# Side-chain swaps in a minibinder against a beta-trefoil lectin domain

A surface that mixes carboxylates, amides and aromatic rings with a few aliphatic side chains poses a chemical problem: a binder must cover the nonpolar parts while compensating the polar groups for the water they lose. The target here, a ricin-type beta-trefoil lectin domain protein from Nonomuraea montanisoli, presents such a surface to a 72-residue minibinder. All structures are predictions, and every change in binding is computed from them rather than measured.

Target sequence: MTLGTDPVAASALRSVATQLCLDVPEGRRDDVGQLWVYSCNGTSAQQWTRTSTGQITVYDGLKCLGATESGTADGTAVGIHDCDGGDHQRWAFRSDGTIRGVASGLCLDVDVPSSRVQLWSCHDGDNQKWQAI

Starting binder: MEEEVRRELRRFYEQLRQAGGDRRAFRRIAIRLILFLFRSGYASPSVREAWREAYYGGRKDLMMELIERLLA

Computed backbone of the complex, before any changes:
Amino acid sequence: MTLGTDPVAASALRSVATQLCLDVPEGRRDDVGQLWVYSCNGTSAQQWTRTSTGQITVYDGLKCLGATESGTADGTAVGIHDCDGGDHQRWAFRSDGTIRGVASGLCLDVDVPSSRVQLWSCHDGDNQKWQAI
Amino acid sequence: MEEEVRRELRRFYEQLRQAGGDRRAFRRIAIRLILFLFRSGYASPSVREAWREAYYGGRKDLMMELIERLLA
């Protein structure tokens, strides 16, 4: 890991609550409006890269993690989209283990019953905590 | 419902009771509960929705009521 100005090596992002990894369903490489957590499997669909500008990219920078339709409300789906440089595709990794959307101020959140990844108001729950592995 | 499942549900209920107002404890227990309900086959759509309401609302009382319904 560099001092945060260069892209780091790809890593999986594992949910603390579920011990599952942020995953692009079926390994799709097009726009996908709703991601989930899935058994950590080391595939390219689970290899995320943090850029120096706050993007989280997949498939060697092909797509960016972002709020679907640029939503900022609780329950907004999180997907992969063409990288556009917008704040809905910028993320802050916080020392408390949360990953927060710059545009929304909300936390990357696993809805545990459905495994879906969404934005939600930040709270202390482990379903909003992530580990780079 | 199998006796082992009932015993585990009573254990979750006791843990929630003992958590008092500790929100972090509540959230940890609630997550373990829903994962257990999936593994045991008792996470029906209505149970999942009730769990979501209690969890995101921070409602320990509703989470305990959910367990009571399952044990009834």

The binder meets the target with helices 2 and 3. In what follows, Ala17 and all residues numbered above 100 belong to the target, and the rest to the binder. Each step makes one swap in the running best, initially the starting binder, and is judged against it.

## Step 1: Y56F

Y56F, in helix 3, is predicted to be strongly deleterious. The binder's Tyr56 hydrogen-bonds to the target's Asp109 and Gln118 and rests against Trp120. Phenylalanine keeps the ring but lacks the hydroxyl, so losing those bonds is the likely cost, although the variant cannot be placed reliably on the target. Tyrosine stays.

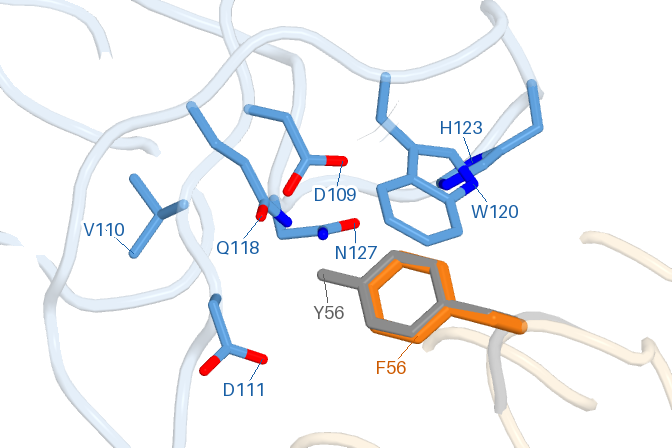
Y56F, laid onto the earlier design's pose, with the old side chain gray, the new one orange and target residues, including Asp109, Gln118 and Trp120, blue. Here and below, any dashes link polar atoms that lie close in one sampled model; only those that persist from model to model count as bonds in the text.

## Step 2: I34M

In helix 2, I34M is predicted to be beneficial. Ile34 touches only the target's Val112, whereas methionine also reaches Pro113. The longer, unbranched side chain probably covers this nonpolar patch more fully, and the variant becomes the running best.

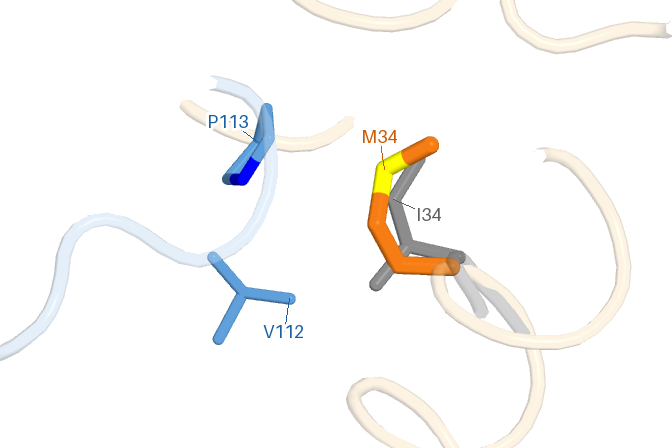
I34M beside the target's Val112 and Pro113.

## Step 3: Y56K

Y56K is predicted to be strongly deleterious and is discarded. In the running best, Tyr56 hydrogen-bonds to Asp109, Gln118 and Asn127 and lies against Asp109 and Trp120. Lysine retains only the Trp120 contact, and the binder's Tyr55 slips off His123. A flexible cation appears to be a poor substitute for a rigidly held hydroxyl, even near an aspartate.

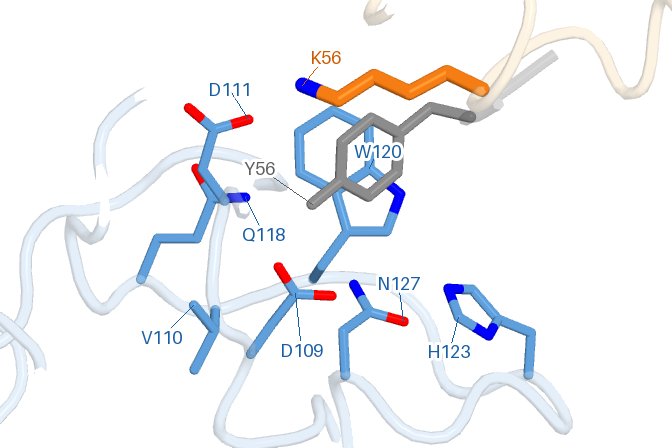
Y56K among the target's Asp109, Gln118, Trp120 and Asn127.

## Step 4: I31T

The helix 2 swap I31T is predicted to be strongly deleterious. Ile31 sits against the target's Ala17, and the smaller, more polar threonine may weaken that hydrophobic contact. The variant has no dependable binding geometry, so this explanation is tentative. Isoleucine is kept.

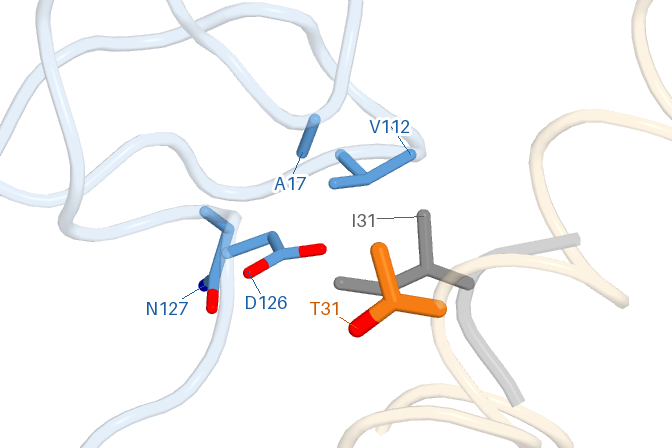
I31T near the target's Ala17 and Asp126.

## Step 5: Y55H

For Y55H, in helix 3, the predicted effect is strongly deleterious. Tyr55 lies against His123 and Asn127 and hydrogen-bonds to the latter, while histidine only grazes His123. Elsewhere, Ile31 leaves Ala17, Arg52 stops packing against Asp111, and Tyr56 trades its hydrogen bond to Asp109 for one to Asp111. The shorter ring seems unable to span the gap, and Tyr55 stays.

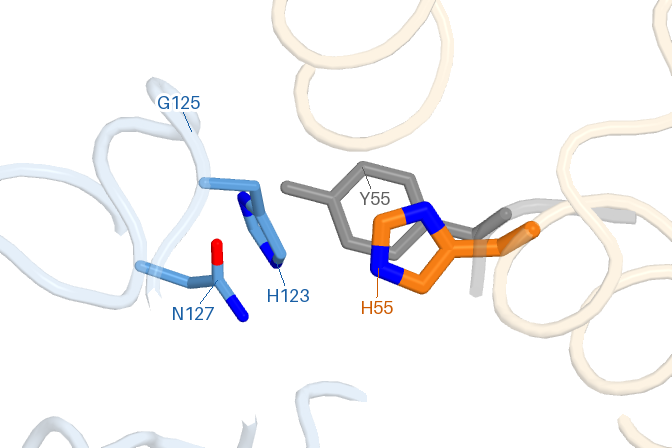
Y55H with the target's His123, Gly125 and Asn127.

## Step 6: R24P

R24P, in helix 2, is predicted to be neutral. Arg24 leans on the target's Asp124 and forms a salt bridge with it, whereas proline hardly reaches it. The ion pair apparently contributes little, perhaps because water competes for both charges. The running best is unchanged.

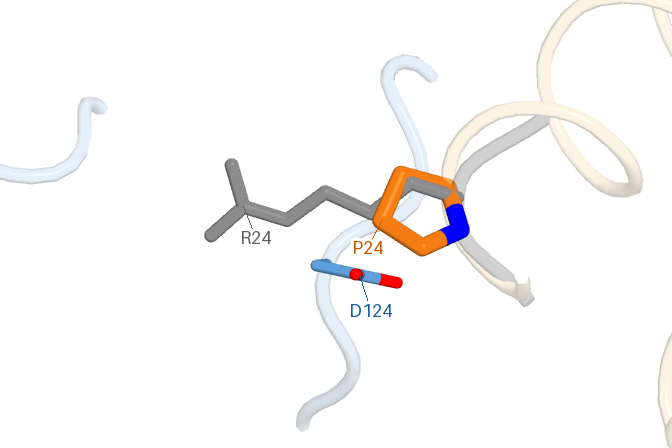
R24P opposite the target's Asp124.

## Step 7: F38L

F38L, also in helix 2, is predicted to be strongly beneficial. Phe38 contacts Pro113 alone, but leucine fits against both Val112 and Pro113. The binder's Trp51 now reaches Val112, Arg48 hydrogen-bonds to the Pro113 backbone, and Arg28 forms a salt bridge with Asp126. Removing the bulky ring plausibly lets both helices settle more snugly. Leu38 joins Met34 in the running best.

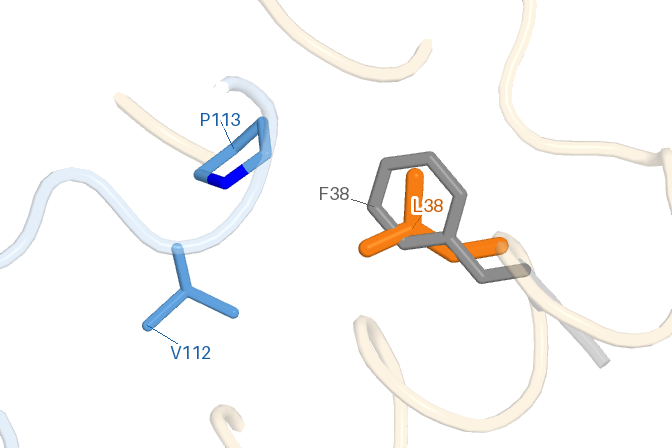
F38L beside the target's Val112 and Pro113.

## Step 8: R24K

The prediction for R24K is neutral, and the swap is not adopted. Arg24 pairs with Asp124 but also lies near the target's positively charged Lys129; the new lysine merely brushes Asp124. Lost attraction and relieved repulsion may cancel, or both may be weak.

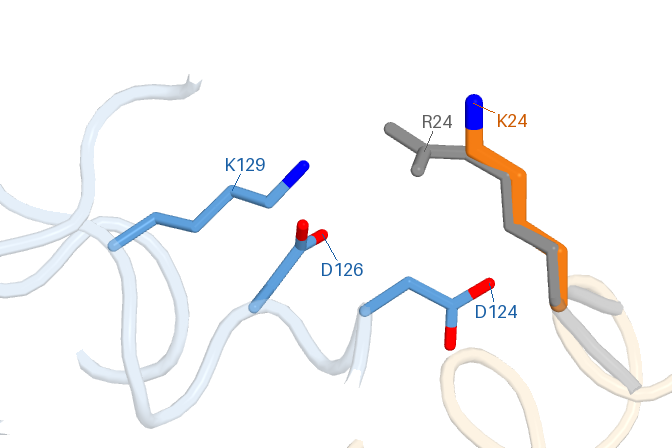
R24K with the target's Asp124, Asp126 and Lys129.

## Step 9: R27K

R27K, in helix 2, is predicted to be neutral. Lysine preserves arginine's packing against His123 and Gly125 and adds a salt bridge to Asp124, while the binder's Arg28 loses its bridge to Asp126. The exchange seems to bring no net gain, so Arg27 remains.

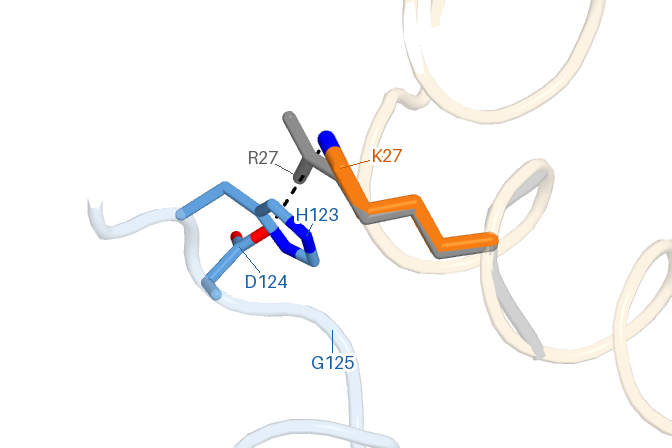
R27K alongside the target's His123, Asp124 and Gly125.

## Step 10: R27M

At the same position, R27M is predicted to be neutral and is not carried forward. Methionine covers His123 and Gly125, as arginine does, and also touches Asp124. Together with the lysine result, this suggests that a long side chain serves here with or without a charge.

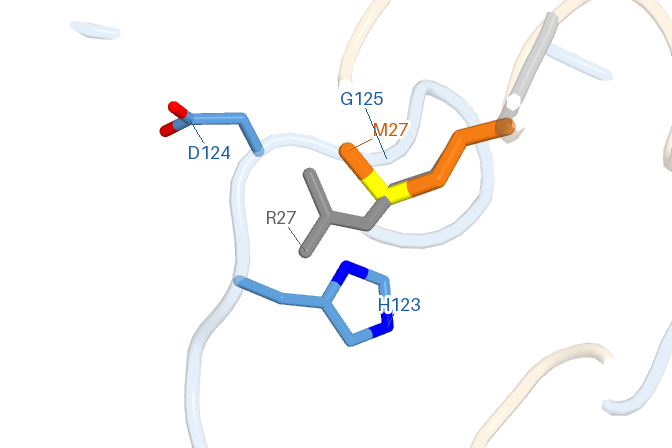
R27M alongside the target's His123, Asp124 and Gly125.

## Step 11: I31Y

I31Y is predicted to be strongly deleterious. Ile31 now contacts both Ala17 and Asp126; tyrosine does the same and adds a hydrogen bond to Asp126, while Arg28 loses its salt bridge there. These contacts do not explain so large a penalty, since that bridge also disappears in the neutral step 9. The ring may simply be too bulky, and isoleucine stays.

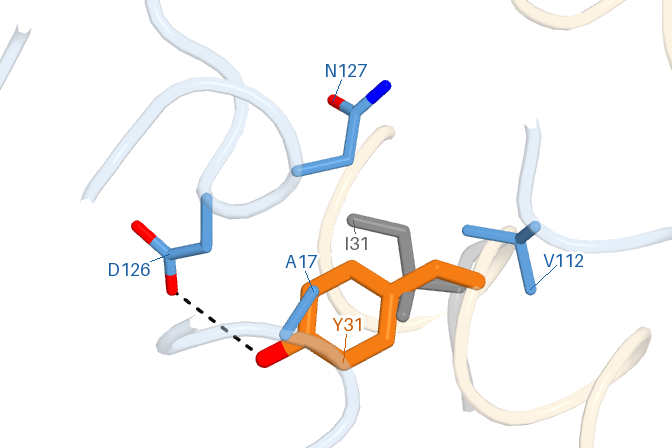
I31Y near the target's Ala17 and Asp126.

## Step 12: Y56F

Repeated with Met34 and Leu38 in place, Y56F is again predicted to be strongly deleterious. It removes the hydroxyl that bonds to Asp109, Gln118 and Asn127, and once more no trustworthy pose emerges. Better packing elsewhere apparently cannot make up for this polar anchor, so Tyr56 is retained.

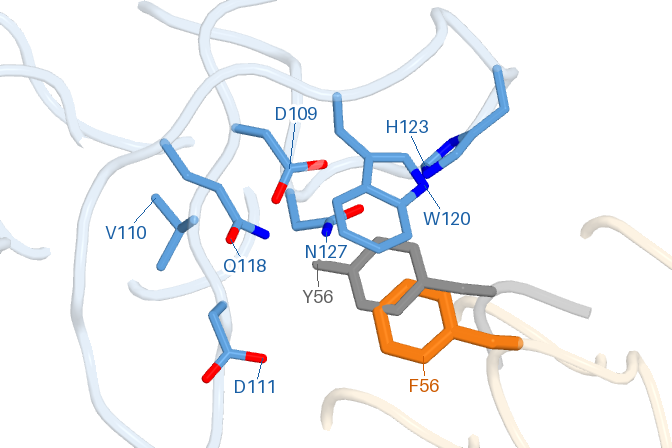
Y56F among the target's Asp109, Gln118, Trp120 and Asn127.

## Step 13: W51V

In helix 3, W51V is predicted to be strongly deleterious. Trp51 spans Val112 and Pro113, but valine reaches only Pro113. Arg52 also comes away from Pro113, and the Arg28 salt bridge breaks. Thinner cover of the nonpolar patch probably outweighs new contacts from Arg24 to Asp124 and from Tyr56 to the Val110 backbone. The swap is dropped.

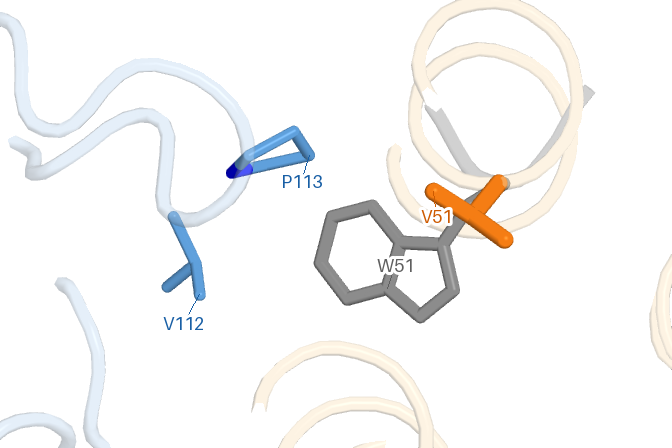
W51V beside the target's Val112 and Pro113.

## Step 14: R48K

The helix 3 swap R48K is predicted to be neutral. Both side chains rest against Pro113 and hydrogen-bond to its backbone, so either long donor appears adequate. The running best keeps arginine.

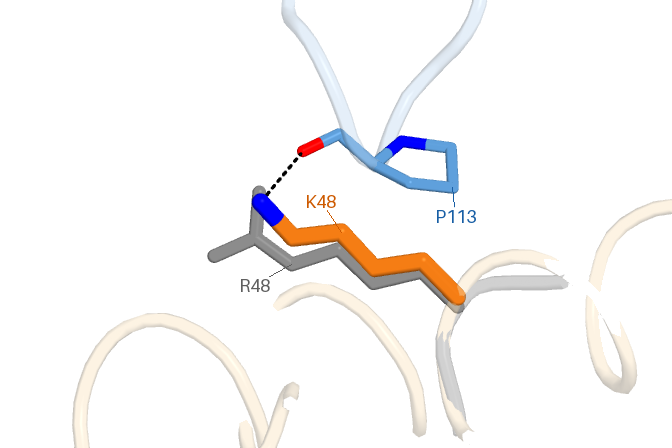
R48K next to the target's Pro113.

## Step 15: Y55T

Y55T is predicted to be strongly deleterious and is set aside. Threonine has a hydroxyl but is presumably too short to reach His123 and Asn127, and it makes no lasting contact with the target. Arg28 and Ile31 both lose Asp126, and Arg52 no longer packs against Asp111. New contacts from Arg24 to Asp124 and from Tyr56 to Asp111 do not appear to compensate.

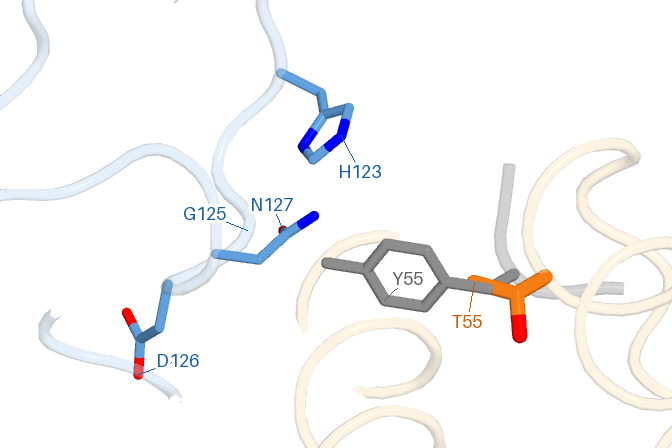
Y55T with the target's His123, Asp126 and Asn127.

## Step 16: M34S

For M34S, the predicted outcome is strongly deleterious. Serine still touches Val112 but gives up methionine's contact with Pro113. Arg48 loses its hydrogen bond, Arg28 its salt bridge and Arg27 its contact with Gly125, although Tyr56 gains a bond to the Val110 backbone. A small polar group probably leaves the hydrophobic patch poorly covered, and Met34 stays.

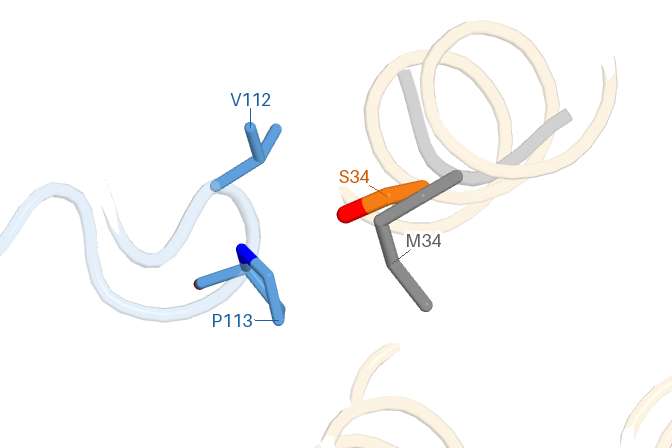
M34S beside the target's Val112 and Pro113.

## Step 17: R28K

R28K, in helix 2, is predicted to be neutral. Lysine reproduces arginine's salt bridge with Asp126, suggesting that the shape of the cation matters little here. The swap is not kept.

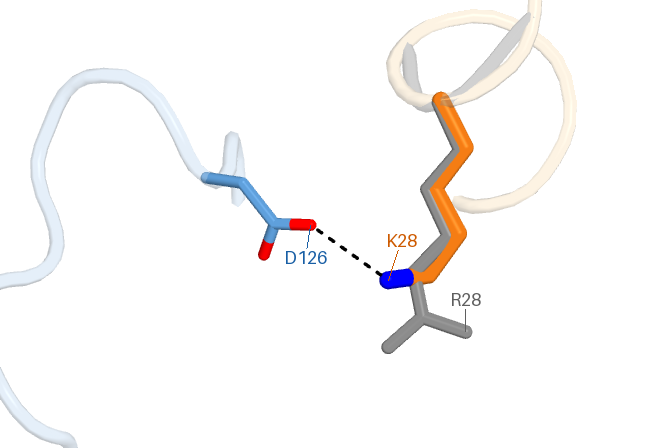
R28K opposite the target's Asp126.

## Step 18: Y55K

Y55K is predicted to be strongly deleterious. Lysine hydrogen-bonds to His123 and Asn127 but lacks tyrosine's packing against them. Arg27 also loses Gly125, and Arg28 and Ile31 lose Asp126. Hydrogen bonding alone thus seems insufficient, as all three replacements tried here forfeit the ring's packing. Tyr55 remains.

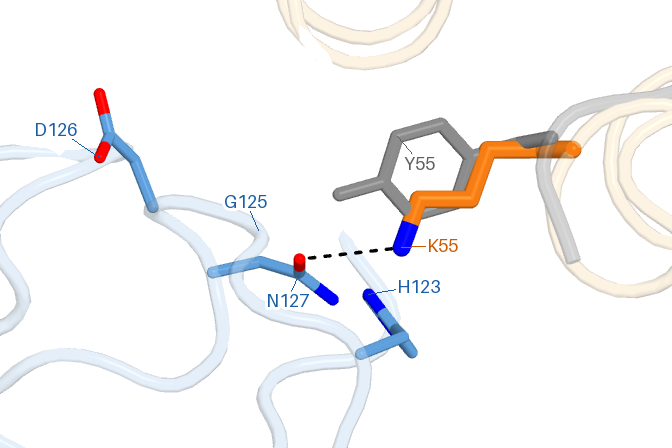
Y55K with the target's His123, Gly125 and Asn127.

## The resulting design

The best design overall is I34M+F38L, a combination predicted to be strongly beneficial relative to the starting binder, with a confidently modelled interface.

Final binder: MEEEVRRELRRFYEQLRQAGGDRRAFRRIAIRLMLFLLRSGYASPSVREAWREAYYGGRKDLMMELIERLLA

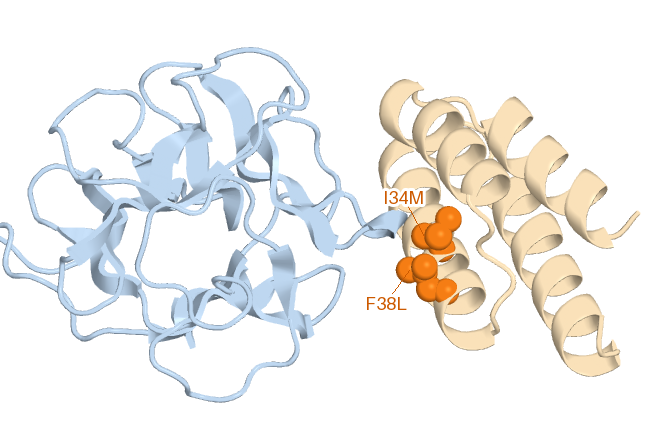
The whole final complex, with the target pale blue, the binder pale orange and the side chains changed by I34M+F38L as orange spheres.

## What this target wants from a binder

The predictions favor tyrosine at binder positions 55 and 56. Tyr56 directs its hydroxyl toward the target's Asp109, Gln118 and Asn127 while its ring meets Trp120, and Tyr55 combines packing against His123 and Asn127 with a hydrogen bond. They also favor close hydrophobic cover of the target's Val112 and Pro113, with methionine at 34, leucine rather than phenylalanine at 38, and tryptophan at 51. Leu35 touches the same patch but is untested. Opposite the target's Ala17, position 31 does best with the medium-sized, nonpolar isoleucine.

The arginines at 24, 27, 28 and 48 tolerate every swap tried, although only lysine is tested at 28 and 48, and Arg52, which pairs with Asp111, is never varied. The changes to avoid, by these predictions, are replacing either tyrosine, putting a small side chain at 34 or 51, and making position 31 small and polar or large and aromatic, even when the swap adds a hydrogen bond.